# Design review: an antibody Fv against a bacterial cupin

Target, a bacterial cupin: MDIKNYFVNSEIKTKDFGNGIRRKILSYNDNLMIVEVYFDENAEMEVHAHPHEQITYIIEGEFEFNIDGNKRICKPGDSTYKQANIKHGAVCRKKGKLIDIFTPCRQDFLDKQ

Starting Fv, numbered sequentially along each chain: VH: EVKLEESGGGLVQPGGSMKLSCAASGFMFSMDSMDWVRQSPEKGLEWVAEIKDKDDDLATNYAESVKGRFTISRDDSRSVVYLQMNNLKPEDTGIYYCTGSPDFYWGQGTTLTVSS VL: DIVLTQSPASLAVSLGQRATISCRASESVKFETIQQLNWFQQKAGQPPKFLIYAAKKLFSGVPARFSGSGSGTDFSLIIHPVEEDDTAVYFCQQIKKLPITFGGGTKLEIK

Backbone model:
Amino acid sequence: MDIKNYFVNSEIKTKDFGNGIRRKILSYNDNLMIVEVYFDENAEMEVHAHPHEQITYIIEGEFEFNIDGNKRICKPGDSTYKQANIKHGAVCRKKGKLIDIFTPCRQDFLDKQ
Amino acid sequence: EVKLEESGGGLVQPGGSMKLSCAASGFMFSMDSMDWVRQSPEKGLEWVAEIKDKDDDLATNYAESVKGRFTISRDDSRSVVYLQMNNLKPEDTGIYYCTGSPDFYWGQGTTLTVSS
Amino acid sequence: DIVLTQSPASLAVSLGQRATISCRASESVKFETIQQLNWFQQKAGQPPKFLIYAAKKLFSGVPARFSGSGSGTDFSLIIHPVEEDDTAVYFCQQIKKLPITFGGGTKLEIK
Repeated sequence: MDIKNYFVNSEIKTKDFGNGIRRKILSYNDNLMIVEVYFDENAEMEVHAHPHEQITYIIEGEFEFNIDGNKRICKPGDSTYKQANIKHGAVCRKKGKLIDIFTPCRQDFLDKQ
Repeated sequence: EVKLEESGGGLVQPGGSMKLSCAASGFMFSMDSMDWVRQSPEKGLEWVAEIKDKDDDLATNYAESVKGRFTISRDDSRSVVYLQMNNLKPEDTGIYYCTGSPDFYWGQGTTLTVSS
Repeated sequence: DIVLTQSPASLAVSLGQRATISCRASESVKFETIQQLNWFQQKAGQPPKFLIYAAKKLFSGVPARFSGSGSGTDFSLIIHPVEEDDTAVYFCQQIKKLPITFGGGTKLEIK
């Protein structure tokens, strides 16, 4: 019984990083992970990179993304794609919420036993 | 570009002390756990210590071989992780790497030699 | 502690052939649905380089001739076809449980 099909959002703990950003790890396996990320206005995800491919989907608020030096404003319903190791970051312009989807799984987000 | 730059290694006599530093950039330092891993010919790669982020109360964990002698700490405002090493022993000799979680970012390492 | 035992300790392989490196864990490294077993490559004078995540996942930028297999306690790193640039020491690592542990390494040489 190694497959978990249902992840109940209300039962998932929010991790608060103390920098205006909070994260819930929603559902995942070794190939995919979806996380929910909350931003206070003006909170910043610094430009960074990782080997995972990433899709972001905006649920609420307004975000200025910087992907490989190209800046764009994204609003609810907009999405971005980040290929492996591409530099990317974001500044929250209006308090909001987005979904990040990773492949493979962000194993680094999971606690060690 | 992710960068991890270790410093503070050198030659020290048994029983001495040394403090290592690791300056980090290019990733979300304050949102990650940070680790020290060392490498020697005799023991290969050996995890030394971990310090978690603020939401986990900056909790620390240590390898049994260094517990009570080493202290890991971090300064999120400067994006630096430290390793204070006391009562050093010859078996602590090795290259010390700073790593981000999970270990896919490694610095070049700083060499500690504990020799009489 | 989870002990990782690699075999062989060293391996000499002809160009273009297959290299297989084994890593055996003293207990399961599976957490939920994820095999928390990684593989690294270390060339002389360099820090370790990440190759394989979650037993089988190859990150972008790692050549497709590298692959991983296994589950639970028994894992393999496979290099096929072997190229001159693959001369290195290869390590497995588990991150399921503290203390984080590494295998003893397997030295690969091209003969």

All structures and binding outcomes here come from computation, and none is an experimental measurement.

## Round 1: VL N38G, F59S and I100M

The predicted effect of VL N38G, F59S and I100M on binding is negative. In the baseline, VL N38 grazes the target's Q107, VL F59 rests on its P51, and VL I100 lies against its K112. The variant cannot be placed reliably, so its contacts are unknown. Removing the ring over P51 is one plausible cost.

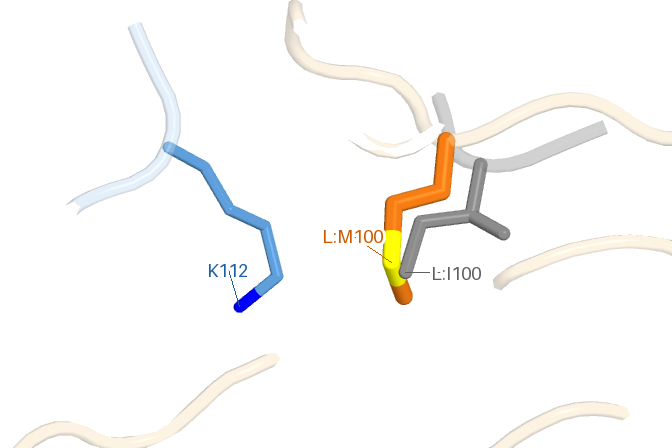
VL I100M near K112, with the old side chain gray, the new one orange and target residues blue. The close-ups each come from a single predicted structure, whose polar contacts are dashed; the discussion ignores those that don't recur across predictions.

## Round 2: VH D55R and F104R, VL T33K

With VH D55R, VH F104R and VL T33K, predicted affinity falls far below the baseline. VH D55 contacts target K15 and D16, VH F104 covers target P51, H52 and D108, and VL T33 skims the region around target K4 and D30. No dependable complex emerges. New positive charges near K15 and K4 may be repelled.

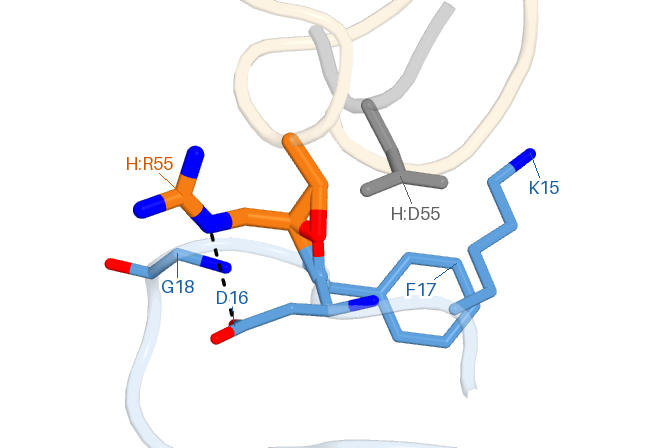
VH D55R beside target K15, D16, F17 and G18.

## Round 3: VH G26P, VL F31H

In the VH G26P, VL F31H variant, the binder's modelled hold is much weaker. VH G26 lies at the fringe near target H48, and VL F31 leans on target Q113. The new binding mode is uncertain. Proline could strain a backbone suited to glycine, while histidine offers less nonpolar surface than phenylalanine.

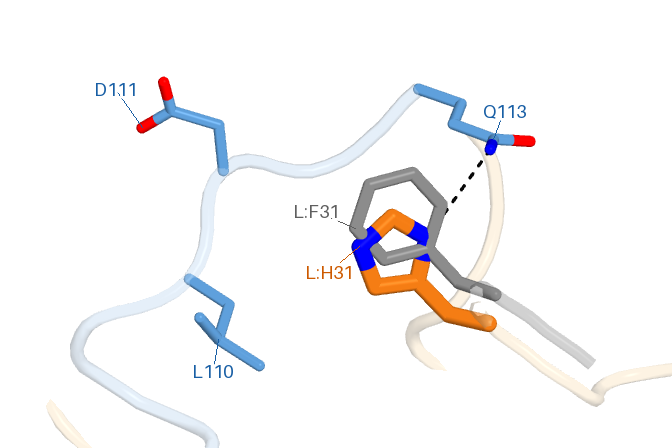
VL F31H with target L110, D111 and Q113.

## Round 4: VL Y53H

The computed effect of VL Y53H is neutral. This framework tyrosine touches target P104 and Q107 and hydrogen-bonds to the C105 backbone. Histidine touches the same residues but bonds to Q107 instead, apparently an even trade. The baseline keeps tyrosine.

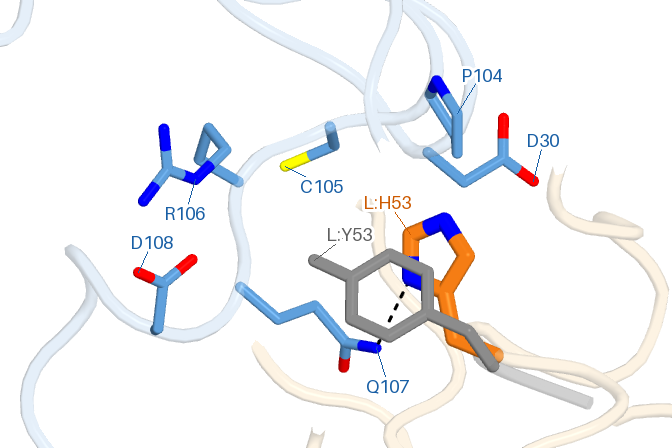
VL Y53H among target P104, C105 and Q107.

## Round 5: VH D53R

VH D53R sharply lowers predicted affinity. The aspartate forms a salt bridge with target K15, and the arginine variant has no reliable placement. A long, positive side chain probably fits poorly beside K15 and nearby R23.

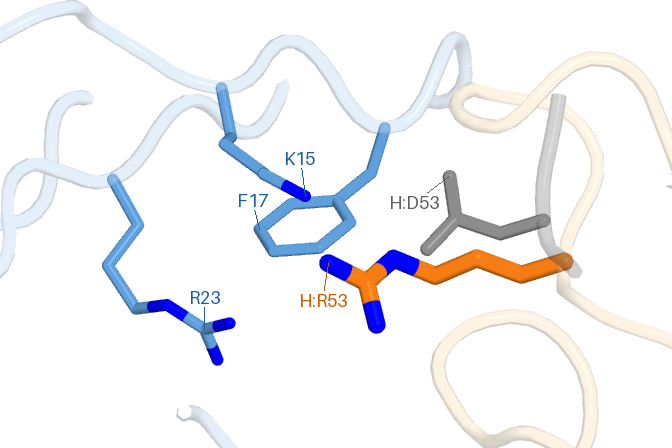
VH D53R near target K15, F17 and R23.

## Round 6: VH D55A

In the VH D55A variant, the predicted hold is stronger, and this becomes the baseline. Alanine gives up the aspartate's hydrogen bond to the target D16 backbone and settles against K15 and F17. VH K54 also reaches F17. A small nonpolar residue seems to let the loop fit this aromatic surface, outweighing the loss of the VH D53 salt bridge and of VH F104's contact with target P51.

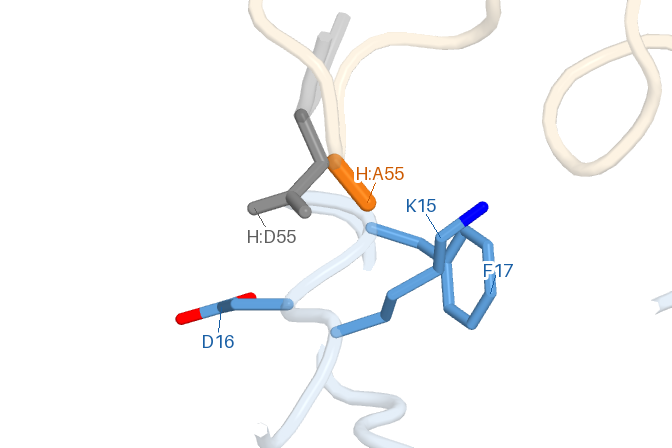
VH D55A against target K15, D16 and F17.

## Round 7: VH L58Y, VL K57Y and F59W

The predicted effect of VH L58Y with VL K57Y and F59W is positive, and all three carry forward. VL K57 touches target D30 and hydrogen-bonds to N31, whereas tyrosine bonds to D30 and rests on P104. VL W59 keeps the contact with target P51, and neither residue at VH 58 engages steadily. Aromatic rings pair well with prolines, which may explain the gain, though no change is isolated.

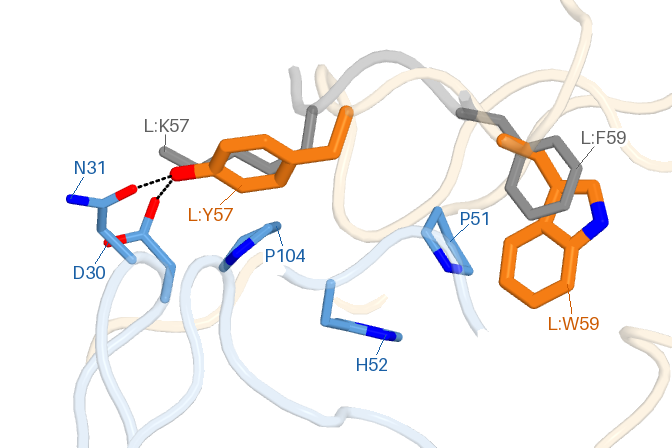
VL K57Y and F59W with target D30, N31, P51 and P104.

## Round 8: VH M28P and S30F, VL E32R

With VH M28P, VH S30F and VL E32R, predicted affinity rises, giving a new baseline. VH P28 keeps target M45 and trades E46 for H48. VH S30 only brushes target N19, while phenylalanine lies against both N19 and F17. VL R32 retains the hydrogen bond to target Y28, despite a like charge at K4. Fuller cover of F17 is a plausible contributor to the joint gain.

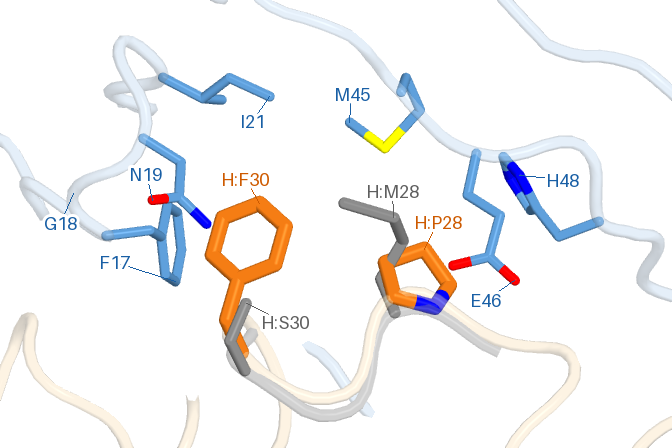
VH M28P and S30F near target F17, N19, M45 and H48.

## Round 9: VH G26H and P28Y, VL A54S

In the VH G26H, VH P28Y, VL A54S variant, the modelled hold is weaker. VH H26 stays peripheral, and VL S54 adds a hydrogen bond to target Q107. VH Y28 keeps target H48 but loses M45, and VH K54 leaves target F17. The lost nonpolar contact may outweigh the new bond.

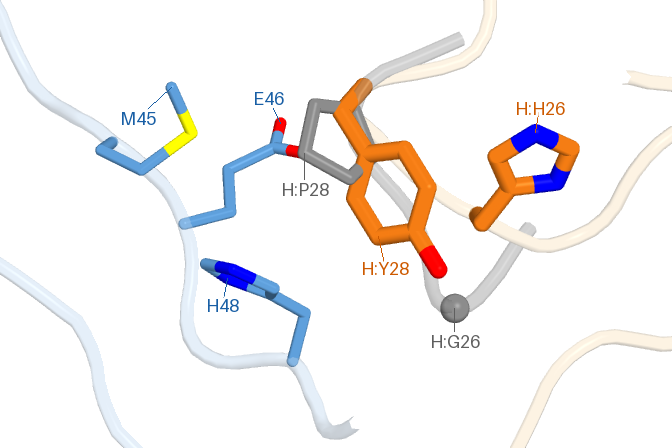
VH P28Y and G26H by target M45, E46 and H48.

## Round 10: VL I34V

VL I34V has a neutral effect on predicted binding and is not retained here. Valine keeps isoleucine's contacts with target Y28 and D30 and adds L110, while VL Q36 gains a hydrogen bond to target Q107. Either branched side chain appears to fit.

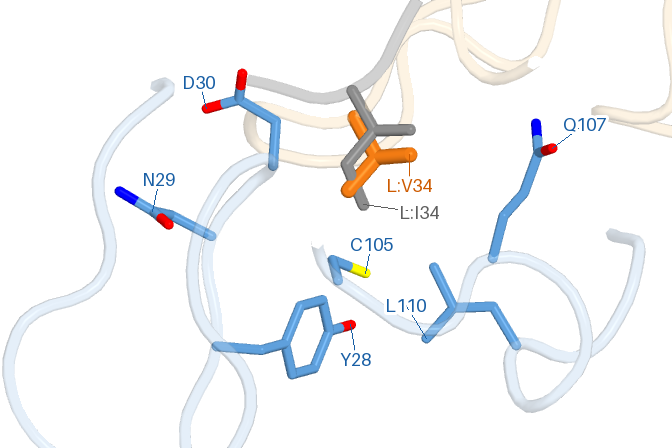
VL I34V among target Y28, D30 and L110.

## Round 11: VL I34V and K96Y

Pairing VL I34V with K96Y raises predicted affinity, and both enter the baseline. VL V34 touches target D30 and L110, leaving Y28. VL Y96 preserves the backbone hydrogen bond with target Q113 and adds close contact with that residue. Elsewhere, VH E1 forms a salt bridge with target K87. Since valine alone is neutral, the tyrosine probably supplies the gain, at least in this pairing.

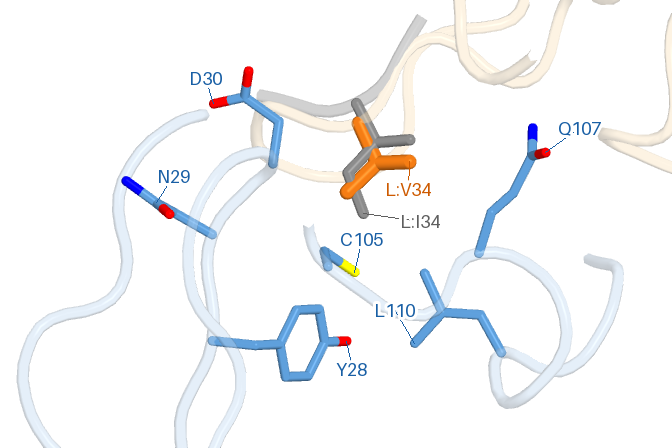
VL I34V with target Y28, D30, Q107 and L110.

## Round 12: VH D103S

In the VH D103S variant, the predicted hold is essentially unchanged, and the baseline stands. Neither side chain makes lasting contact with the target, which may be why removing the charge matters little.

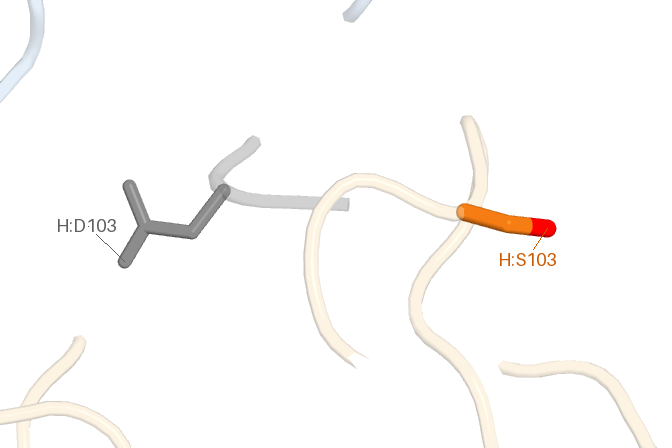
VH D103S, with the old binder overlaid on the new pose and no target residue close enough to draw.

## Round 13: VL Q36A, A54I and Y57I

The computed effect of VL Q36A, A54I and Y57I is strongly negative. VL A36 loses the hydrogen bond to target Q107, which VL I54 now presses against. VL I57 touches target P51 and P104 but cannot bond to D30. VH A55 also loses its backbone bond with target D16. Nonpolar contact seems a poor replacement for these polar pairings.

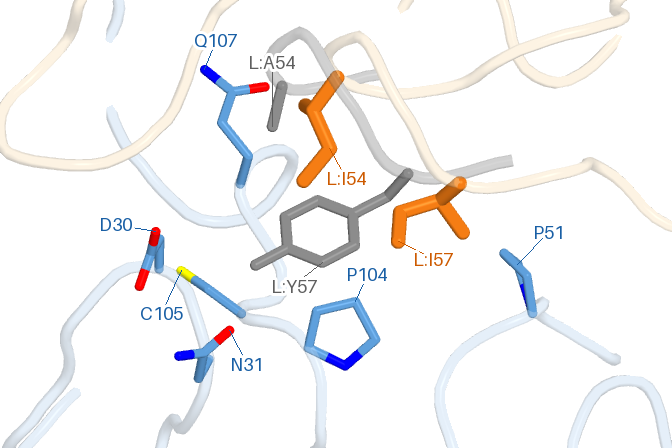
VL Y57I and A54I near target D30, P51, P104 and Q107.

## Round 14: VH F104E, VL F31L and W59F

With VH F104E, VL F31L and VL W59F, predicted affinity roughly matches the baseline, which stays. VH E104 replaces a ring against target D108 with a like charge, and the contacts do not explain why this is tolerated. VL L31 trades target Y28 for L110 while keeping Q113, and VL F59 still covers target P51.

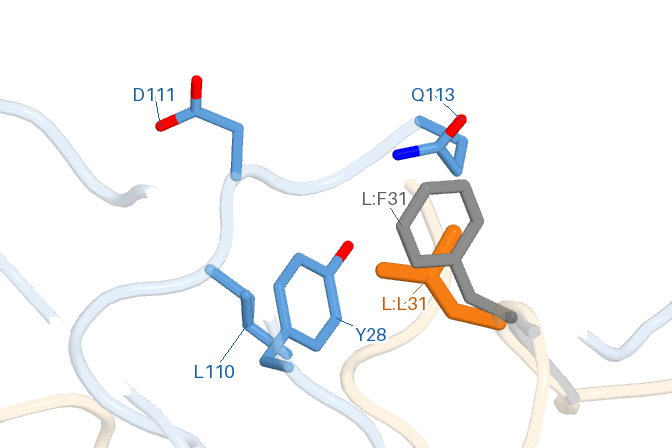
VL F31L with target Y28, L110 and Q113.

## Round 15: VH S101V, VL F31L and I100V

In the VH S101V, VL F31L, VL I100V variant, the modelled hold is about the same, so none is kept. VH 101 loses its faint contact with target D108. VL L31 shifts from target Y28 and Q113 to L110, and VL V100 still meets target K112. VL V34 picks up Y28, perhaps compensating.

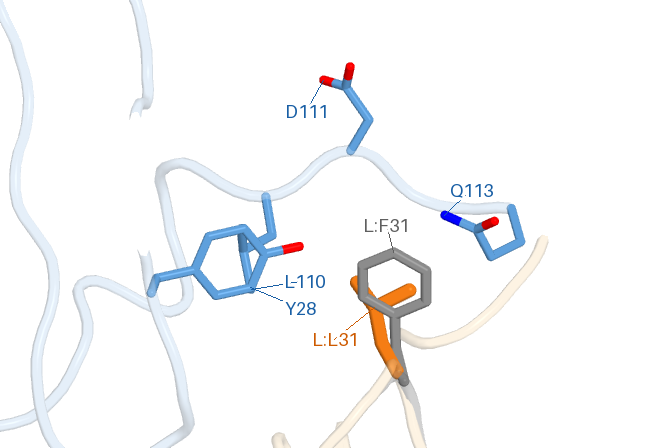
VL F31L beside target Y28, L110, D111 and Q113.

## Round 16: VH S101V, VL Q36R

The predicted effect of VH S101V with VL Q36R is neutral, leaving the baseline in place. VH V101 now rests against target D108. Like glutamine, VL R36 hydrogen-bonds to target Q107, and it also reaches the Q107 and D111 backbones. VL I95 loses contact with Q107, possibly offsetting these additions.

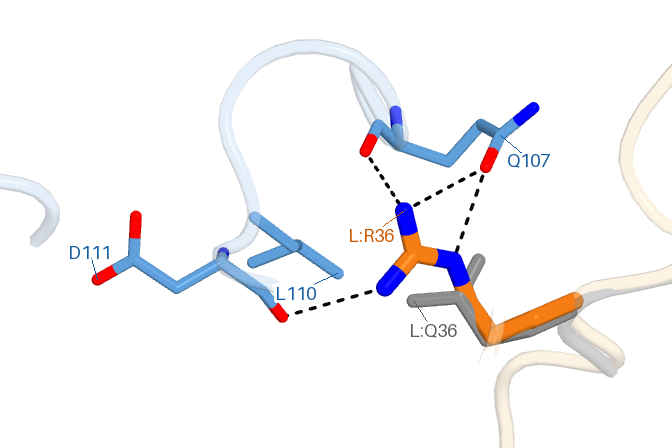
VL Q36R with target Q107, L110 and D111.

## Round 17: VH M31D, VL Y57W and Y96S

VH M31D with VL Y57W and Y96S leaves predicted affinity far below the baseline. VH D31 loses target M45 and puts a charge against F17, which VH K54 vacates. VL W57 keeps target P104 and bonds to the D30 backbone instead of its side chain. VL S96 swaps ring contact with target Q113 for a hydrogen bond. Charge on the hydrophobic patch is a likely cost, though the changes cannot be separated.

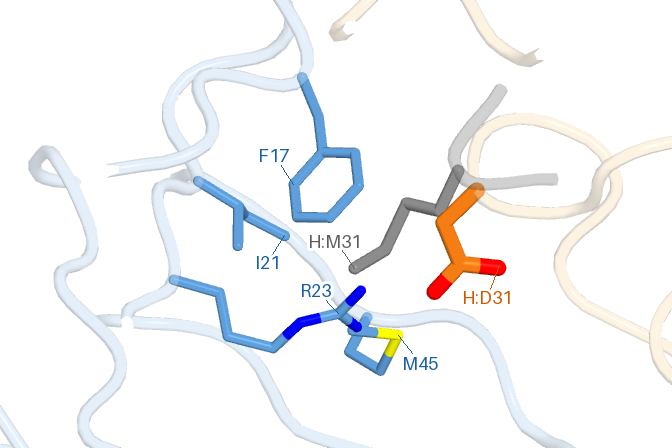
VH M31D near target F17, I21, R23 and M45.

## Round 18: VL Q36R and L98V

In the VL Q36R, L98V variant, the predicted hold is about unchanged, and neither is adopted. VL R36 again adds bonds to the target's Q107 and D111 backbones, while the shorter VL V98 hardly reaches target K112. The VH E1 salt bridge also disappears, so gains and losses may cancel.

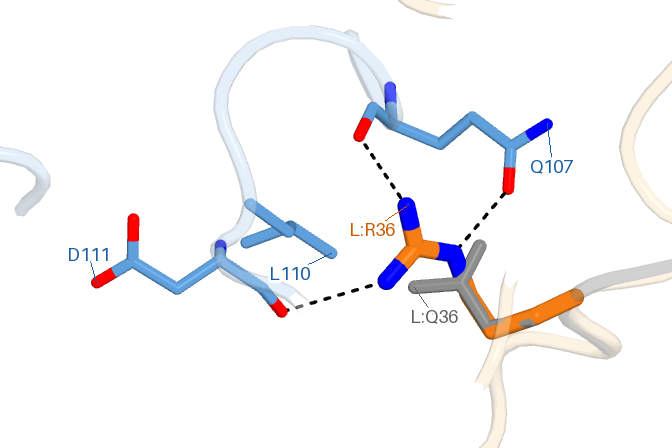
VL Q36R alongside target Q107, L110 and D111.

## The resulting design

The best design is the baseline from round 11: VH: EVKLEESGGGLVQPGGSMKLSCAASGFPFFMDSMDWVRQSPEKGLEWVAEIKDKADDYATNYAESVKGRFTISRDDSRSVVYLQMNNLKPEDTGIYYCTGSPDFYWGQGTTLTVSS VL: DIVLTQSPASLAVSLGQRATISCRASESVKFRTVQQLNWFQQKAGQPPKFLIYAAKYLWSGVPARFSGSGSGTDFSLIIHPVEEDDTAVYFCQQIYKLPITFGGGTKLEIK

It carries VH M28P, S30F, D55A and L58Y, plus VL E32R, I34V, K57Y, F59W and K96Y. Its predicted binding is far better than that of the starting Fv, and its interface is modelled with confidence.

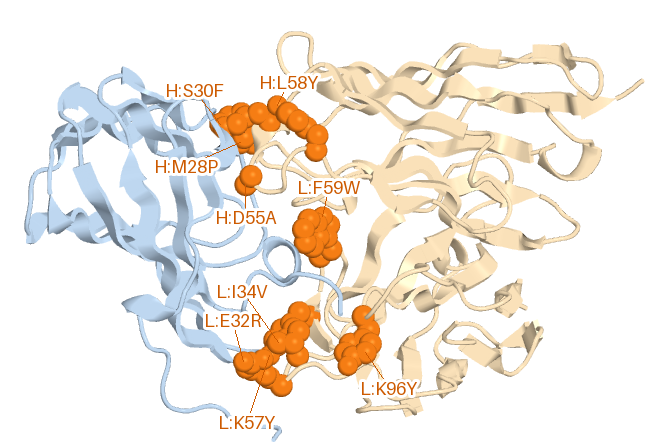
The final complex, with the target pale blue, the binder pale orange and side chains that differ from the start as orange spheres.

## What this target wants

The predictions favor nonpolar cover over the target's F17, I21 and M45, supplied by VH P28, F30 and M31, with a small alanine at VH 55. Acidic VH D56 and E50 pair with target K15 and K112.

On VL, they favor aromatic rings at 53, 57 and 59 over target P51 and P104, and at 96 against Q113. Tyrosine at VL 57 also bonds to target D30, and a hydrogen-bonding residue at VL 36, glutamine or arginine, suits target Q107. Hydrophobic side chains fit VL 31, 34 and 100, with some freedom in size.

The clearest thing to avoid is arginine at VH 53, beside target K15. With less certainty, because these changes come in groups, the predictions also disfavor arginine at VH 55, charge at VH 31, replacing VH G26, removing the ring at VL 59, and stripping the polar groups from VL 36 and 57. Extra hydrogen bonds do not by themselves ensure better predicted binding.